How does a protein grip a surface where greasy side chains lie among negative charges? It has to cover the first without stranding the second away from water or a polar partner. A nanobody faces that problem at this site on a GK1464-like domain-containing protein from Bacillaceae.

Target: MNNLSREQLINEIQDSFVTLMDQYDIDEIGIFEEEGQENQYYLGYTVRKDGKAYMIHHPYQKNRQGELTPLSDEWTVETDEPDLEDKRGYDNLDEVFNELL

Starting nanobody: QVQLVESGGGLVQAGGSLRLSCAASGFTGELRLVAWFRRAPGKEREFVAAIKRKGGRTFYTDSVKGRFTISRDHAKNTVSLQMNSLRPEDTAVYYCATVEESDKEVYWGQGTRVTVSA

Predicted structure:
């Protein structure tokens, strides 16, 4: 996969808001962005549904120029709900959103 | 032809108000969702607000909650963004967007410029 700028990835995520809000019954949507250790970087969505918050993201490796290369095609879903576990291994956003219904 | 046209932009002092409108033409029915985005000079485009036809549900980015109100005028098939308590950081070109059901593609307007002076 080619290196991508943060701006390109953020634009793609924001462009998808319209489609996701149209297609799914979610209450709030926003950008999830977090730096990890060892130049890892996470981008995706914050989503609120039925009073619960979820962080849905992809992992990237950041190079010295700040460019991002995907580490996986899988999505991870994190939650702050005490009885729910974080989940990973989703192949696409539709799988994630259909499970969160 | 399918088209979205924004209007209502202009120059306003900080603390002032503007009302933007998004008019749709060429679509075969009422739009299921209309969203507003903005792009400030030298910055990336950001989501501002959206409204869905079903249930009238609205969405807002945190920085505009309590200051901006999105609404639909069903009779005119337009969506408006009422912007109150404007700040210089709200300066941007504002775009409306929607999804066309038949092809699932996102359509964008040309934008309307909002400038908020200190």
């Amino acid at each position: 996969m080619n290196n991508l700028s943060r701006e390109q990835l953020i634009n793609e995520i924001q462009d998808s808001f319209v489609t996701l809000m149209d297609q799914y019954d979610i209450d709030e949507i926003g950008i999830f962005e977090e730096e990890g250790q060892e130049n890892q970087y996470y981008l995706g969505y914050t989503v609120r549904k039925d009073g619960k918050a979820y962080m849905i993201h992809h992992p990237y490796q950041k190079n010295r120029q700040g460019e991002l290369t995907p580490l996986s095609d899988e999505w991870t879903v994190e939650t702050d709900e005490p009885d729910l576990e974080d989940k990973r291994g989703y192949d696409n956003l539709d799988e994630v959103f259909n499970e969160l219904l | 032809q399918v088209q979205l046209v924004e209007s209502g932009g202009g120059l306003v002092q900080a603390g002032g108000s503007l009302r933007l409108s998004c008019a749709a033409s060429g679509f075969t029915g009422e739009l299921r969702l209309v969203a507003w985005f903005r792009r400030a000079p030298g910055k990336e485009r950001e989501f501002v607000a959206a409204i869905k036809r079903k249930g009238g549900r609205t969405f807002y980015t945190d920085s505009v909650k309590g200051r901006f109100t999105i609404s639909r005028d069903h009779a005119k098939n337009t969506v408006s963004l009422q912007m109150n308590s404007l700040r210089p950081e709200d300066t941007a070109v504002y775009y409306c967007a929607t999804v066309e059901e038949s092809d699932k593609e996102v359509y964008w307007g040309q934008g309307t410029r909002v400038t908020v002076s200190a």

All structures here are modelled, and every effect on binding is predicted from them, not measured. Numbering is sequential along each chain, not an antibody scheme. Each round alters the working design, the best so far.

## Round 1: V99A

Binder V99, in CDR3, rests against target D22. What does V99A do to the strength of the complex?

Prediction: It weakens it, so the start remains the working design. No reliable pose emerges, but alanine may be too short to keep the contact.

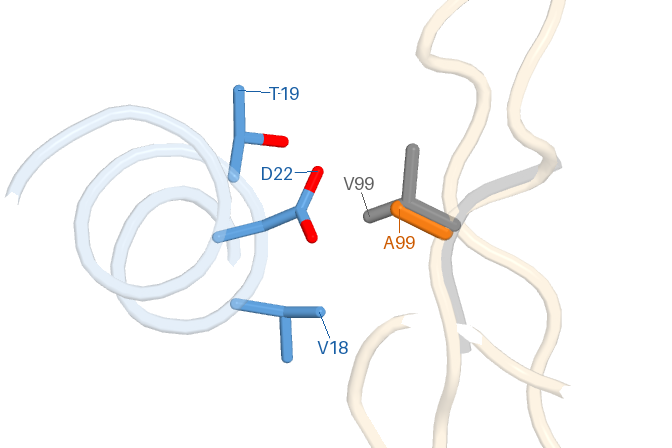
V99A near target V18, T19 and D22, with the old side chain gray, the new one orange and target residues blue. These views use one predicted model apiece and draw its polar contacts as dashes; a bond that most other predictions lack is treated as absent in the text.

## Round 2: L33P and T98R

Binder L33, in CDR1, covers target V18 and M21, while T98, in CDR3, grazes V18. Will the target be bound less tightly after L33P and T98R?

Prediction: Yes, less tightly, and both are dropped. The pose is uncertain. Proline restricts the backbone and arginine adds bulk and charge, so either could be responsible.

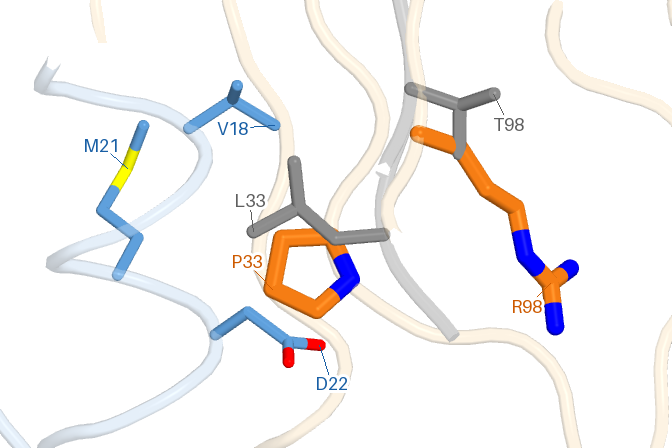
L33P and T98R with target V18, M21 and D22.

## Round 3: L33Y and R57K

Binder L33 lies on target V18 and M21. In CDR2, R57 forms salt bridges with target D25 and D27 and a hydrogen bond to the I26 backbone. Are L33Y and R57K tolerated without loss of affinity?

Prediction: No, affinity is lost, and neither is kept. Without a dependable pose, we can only suspect a crowded tyrosine or lysine's more limited hydrogen bonding.

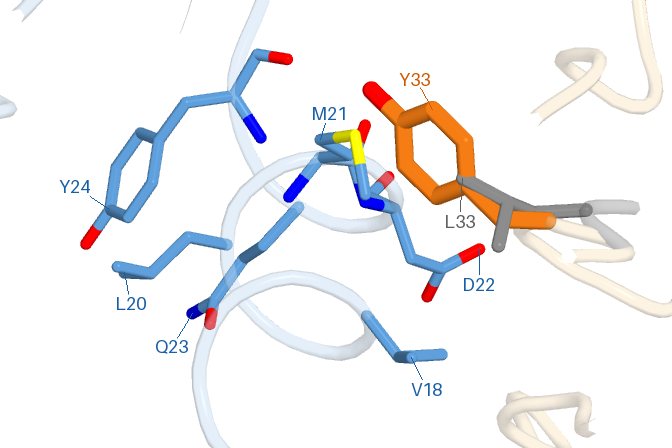
L33Y, laid onto the earlier pose, with target V18 and L20 through Y24.

## Round 4: G29L and K104R

Neither binder G29, in CDR1, nor K104, in CDR3, touches the target steadily. Does the variant with G29L and K104R weaken or strengthen the association?

Prediction: It strengthens it greatly and becomes the working design. L29 makes no steady contact, and R104 only brushes target T19. The pose shifts, however: binder framework F37 leaves target Q14 for F17 and I29, binder E44 meets target I31, and binder R32 loses its salt bridge to target D22. The new seating may explain the gain, but neither change can be credited alone.

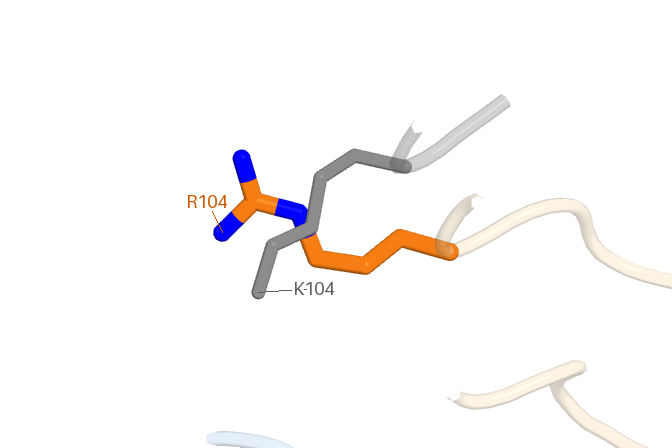
K104R, with no target residue close enough to draw.

## Round 5: F59H

Binder F59, in CDR2, now leans on target D27. What does F59H do to the strength of the complex?

Prediction: It weakens it, and F59 stays. Histidine touches target M21, E28 and I29 and hydrogen-bonds to the I29 backbone. Yet the binder shifts, taking its F37 off target F17 and I29, which may cost more than the new bond repays.

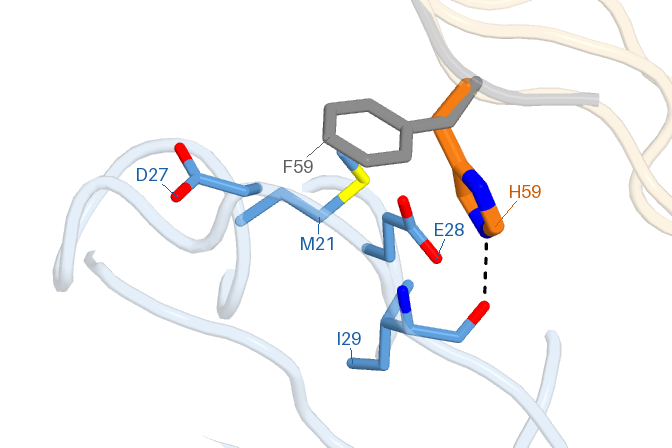
F59H with target M21, D27, E28 and I29, the old binder laid onto the new pose.

## Round 6: F59N

Again we start with binder F59 against target D27. Will the target be bound less tightly after F59N?

Prediction: No, more tightly, and N59 is carried forward. Asparagine keeps the D27 contact, although two polar links disappear elsewhere, including a salt bridge from binder D62 to target R48. Perhaps a small amide suits this acidic spot without moving the binder as histidine does.

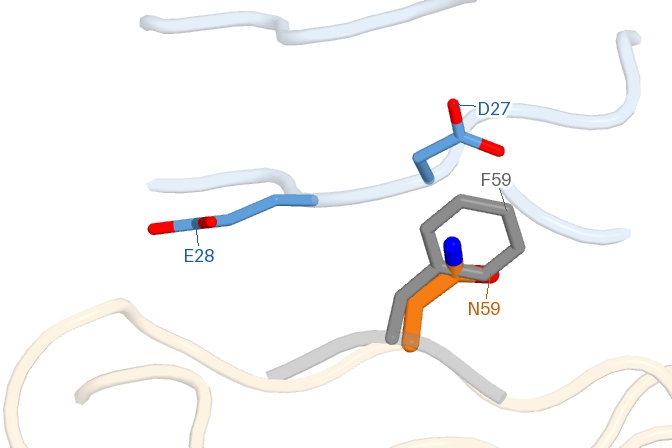
F59N with target D27 and E28.

## Round 7: L33V and R57K

Binder L33 now touches target M21 and D22, and binder R57 pairs with target D25. Are L33V and R57K tolerated without loss of affinity?

Prediction: No, affinity falls, and both are set aside. V33 keeps both neighbours, while K57 pairs with target D27 instead. The pose shifts and binder F37 leaves target F17 and I29, a plausible source of the loss.

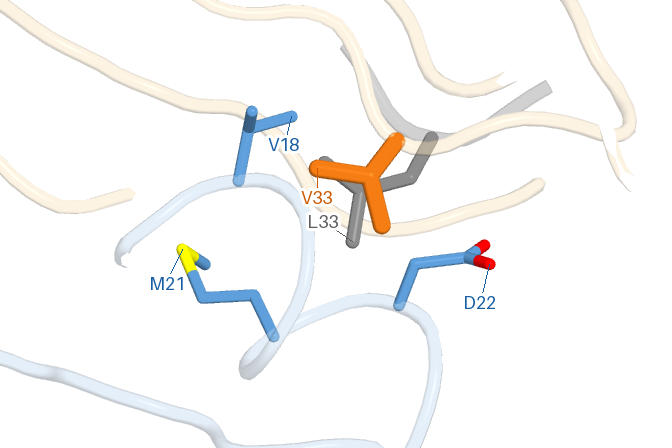
L33V with target V18, M21 and D22.

## Round 8: R57K and T98R

Binder R57 bridges to target D25, and binder T98 skims target V18. Do R57K and T98R weaken or strengthen the association?

Prediction: They weaken it greatly, so the working design stands. K57 again turns to target D27, R98 finds no steady partner, and binder F37 loses target F17 and I29 as the pose moves. That rearrangement may be costly, though we cannot divide the blame.

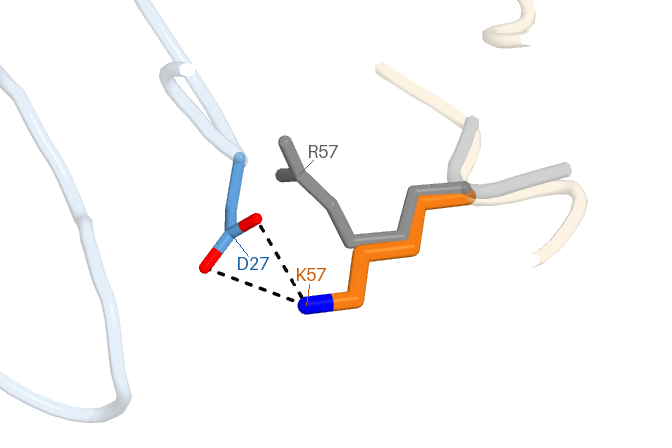
R57K with target D27, the old binder laid onto the new pose.

## Round 9: T98V

Binder T98 has only glancing contact with target V18. What does T98V do to the strength of the complex?

Prediction: It weakens it sharply, and T98 stays. Valine grazes V18 too, and binder F37 loses target I29 while two hydrogen bonds appear elsewhere. Because valine nearly matches threonine in shape, the missing hydroxyl is the natural suspect.

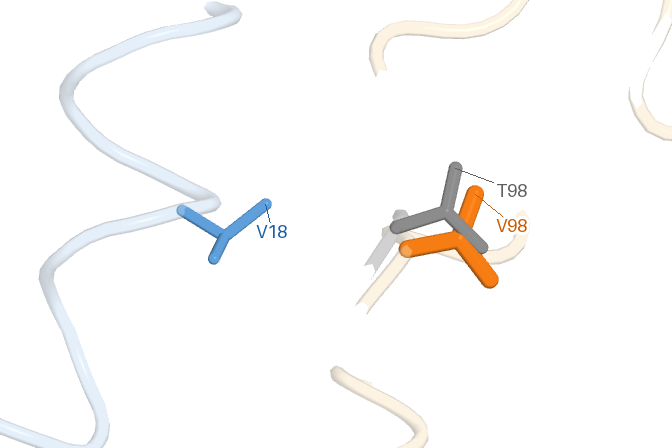
T98V with target V18.

## Round 10: T98Y

Consider the same binder threonine at the edge of target V18. Will the target be bound less tightly after T98Y?

Prediction: Yes, far less tightly, and the change is dropped. Tyrosine also just grazes V18, and binder R45 loses target Q14, which hardly explains so large an effect. Threonine's small polar side chain may support the base of CDR3 in a way the replacements cannot.

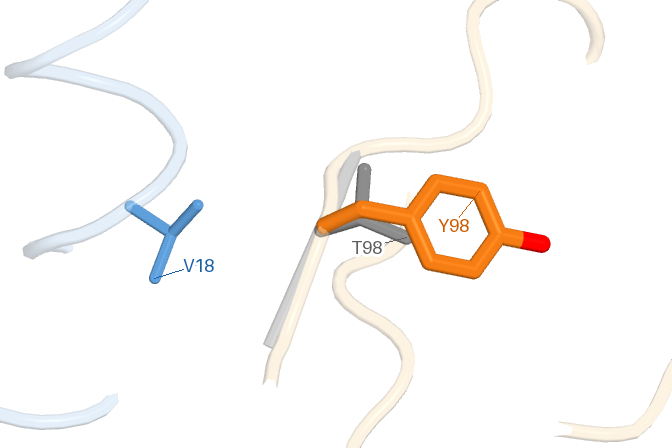
T98Y with target V18.

## Round 11: L33V

Binder L33 spans target M21 and D22. Is L33V alone tolerated without loss of affinity?

Prediction: No, affinity is lost, and L33 remains. Valine keeps D22 but loses M21, although binder W108 gains a hydrogen bond to target D15. Leucine's longer reach probably covers the methionine better.

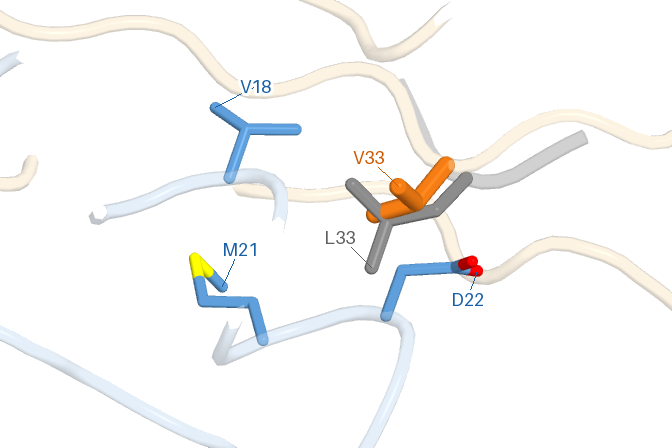
L33V with target V18, M21 and D22.

## Round 12: R53N and R57Y

In the binder's CDR2, R53 and R57 form salt bridges with target D22 and D25, respectively. Do R53N and R57Y weaken or strengthen the association?

Prediction: They weaken it greatly, and both arginines stay. N53 has no steady contact, Y57 lies against target D27, and the pose shifts. Removing two positive charges beside an acidic surface is the likely cost.

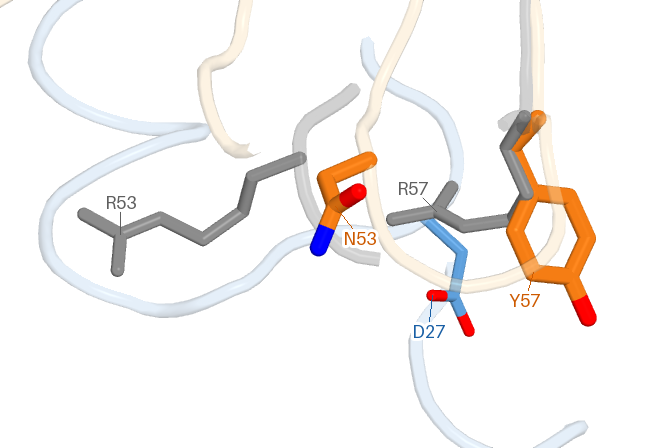
R53N and R57Y with target D27, the old binder laid onto the new pose.

## Round 13: A97M

Binder A97, in CDR3, scarcely reaches target V18. What does A97M do to the strength of the complex?

Prediction: It weakens it, so A97 stays. Methionine settles against V18, and binder V99 gains contact with target D22. These added contacts do not explain the loss.

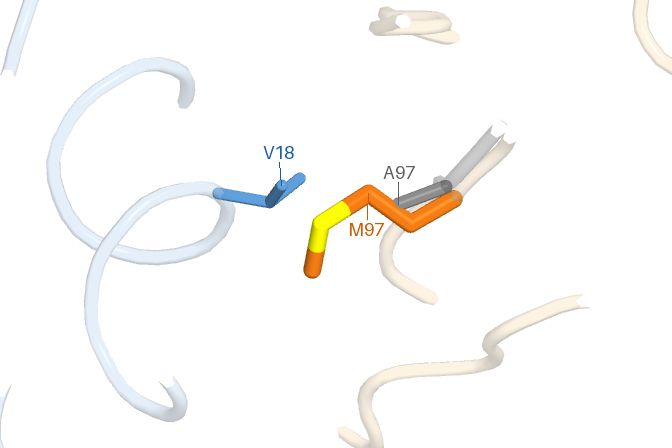
A97M with target V18.

## Round 14: E101H and R104H

In the binder's CDR3, E101 has no steady contact and R104 brushes target T19 and Q23. Will the target be bound less tightly after E101H and R104H?

Prediction: No, more tightly, and both join the working design. H101 hydrogen-bonds to target D22, H104 rests on target T19, and binder V99 meets D22. A closer fit and one less negative charge may both help, but the changes are not tested separately.

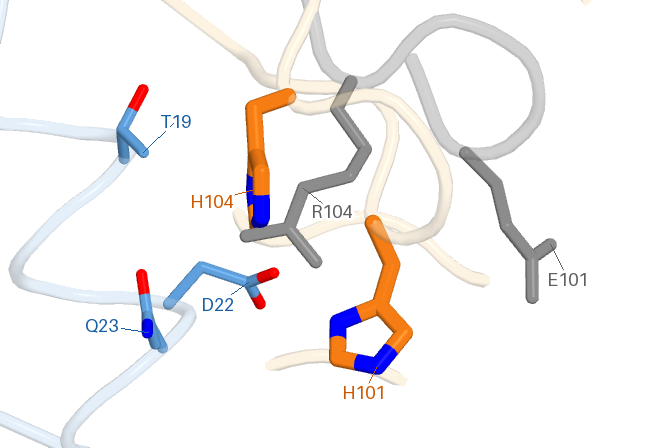
E101H and R104H with target T19, D22 and Q23.

## Round 15: K52L and V99A

Binder K52, in CDR2, pairs with target D25 and D27 and hydrogen-bonds to the I26 backbone. Binder V99 touches target V18 and D22. Are K52L and V99A tolerated without loss of affinity?

Prediction: No, much affinity is lost, and neither is kept. In a shifted pose, L52 contacts target M21 and D27, and A99 retains only D22. Lost charge pairing and thinner packing probably both matter.

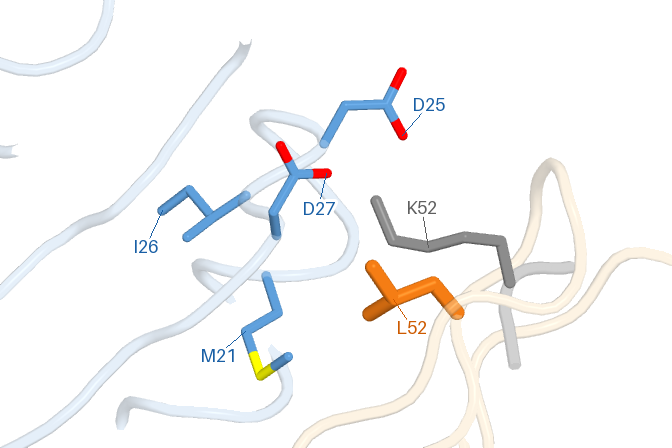
K52L with target M21, D25, I26 and D27.

## Round 16: H104T and V106Y

In the binder's CDR3, H104 sits on target T19 and V106 on target V18. Do H104T and V106Y weaken or strengthen the association?

Prediction: They weaken it greatly, and the working design stands. No trustworthy pose results. Tyrosine may crowd V18, or threonine may fall short of T19.

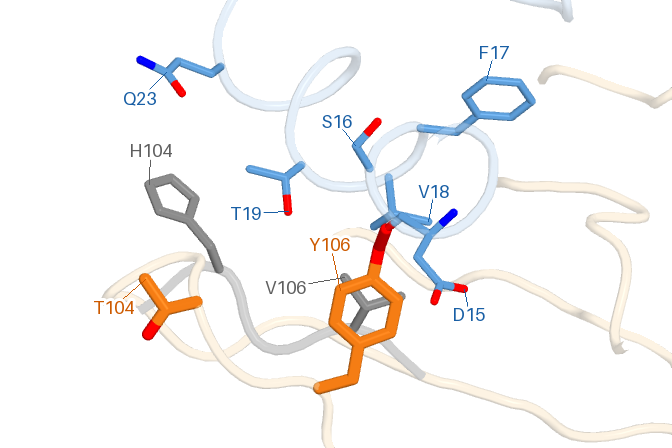
H104T and V106Y with target D15 through T19 and Q23.

## What this target wants

The best design carries G29L, F59N, E101H and K104H, and is predicted to bind far better than the start.

Final nanobody: QVQLVESGGGLVQAGGSLRLSCAASGFTLELRLVAWFRRAPGKEREFVAAIKRKGGRTNYTDSVKGRFTISRDHAKNTVSLQMNSLRPEDTAVYYCATVEHSDHEVYWGQGTRVTVSA

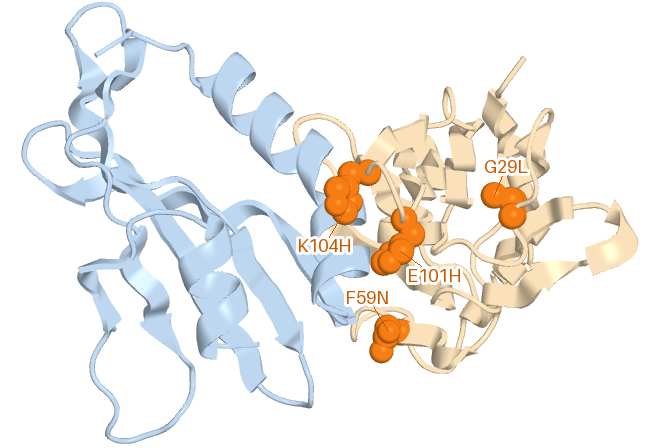
The final complex, target pale blue and binder pale orange, with side chains that differ from the start as orange spheres.

The predictions favor nonpolar cover for target V18 and M21, supplied by binder L33, F37, F47, V99 and V106. They also favor the pose that puts binder F37 on target F17 and I29, with binder E44 paired to target R6.

Facing target D22, D25 and D27, they favor positive or polar binder side chains: K52, R53, R57, N59 and H101, the last introduced together with H104, which sits on target T19.

They disfavor shortening binder residue 33 or 99, placing methionine at 97 or histidine at 59, replacing T98, and combinations that strip positive charge from CDR2. Extra contacts alone do not guarantee better predicted binding.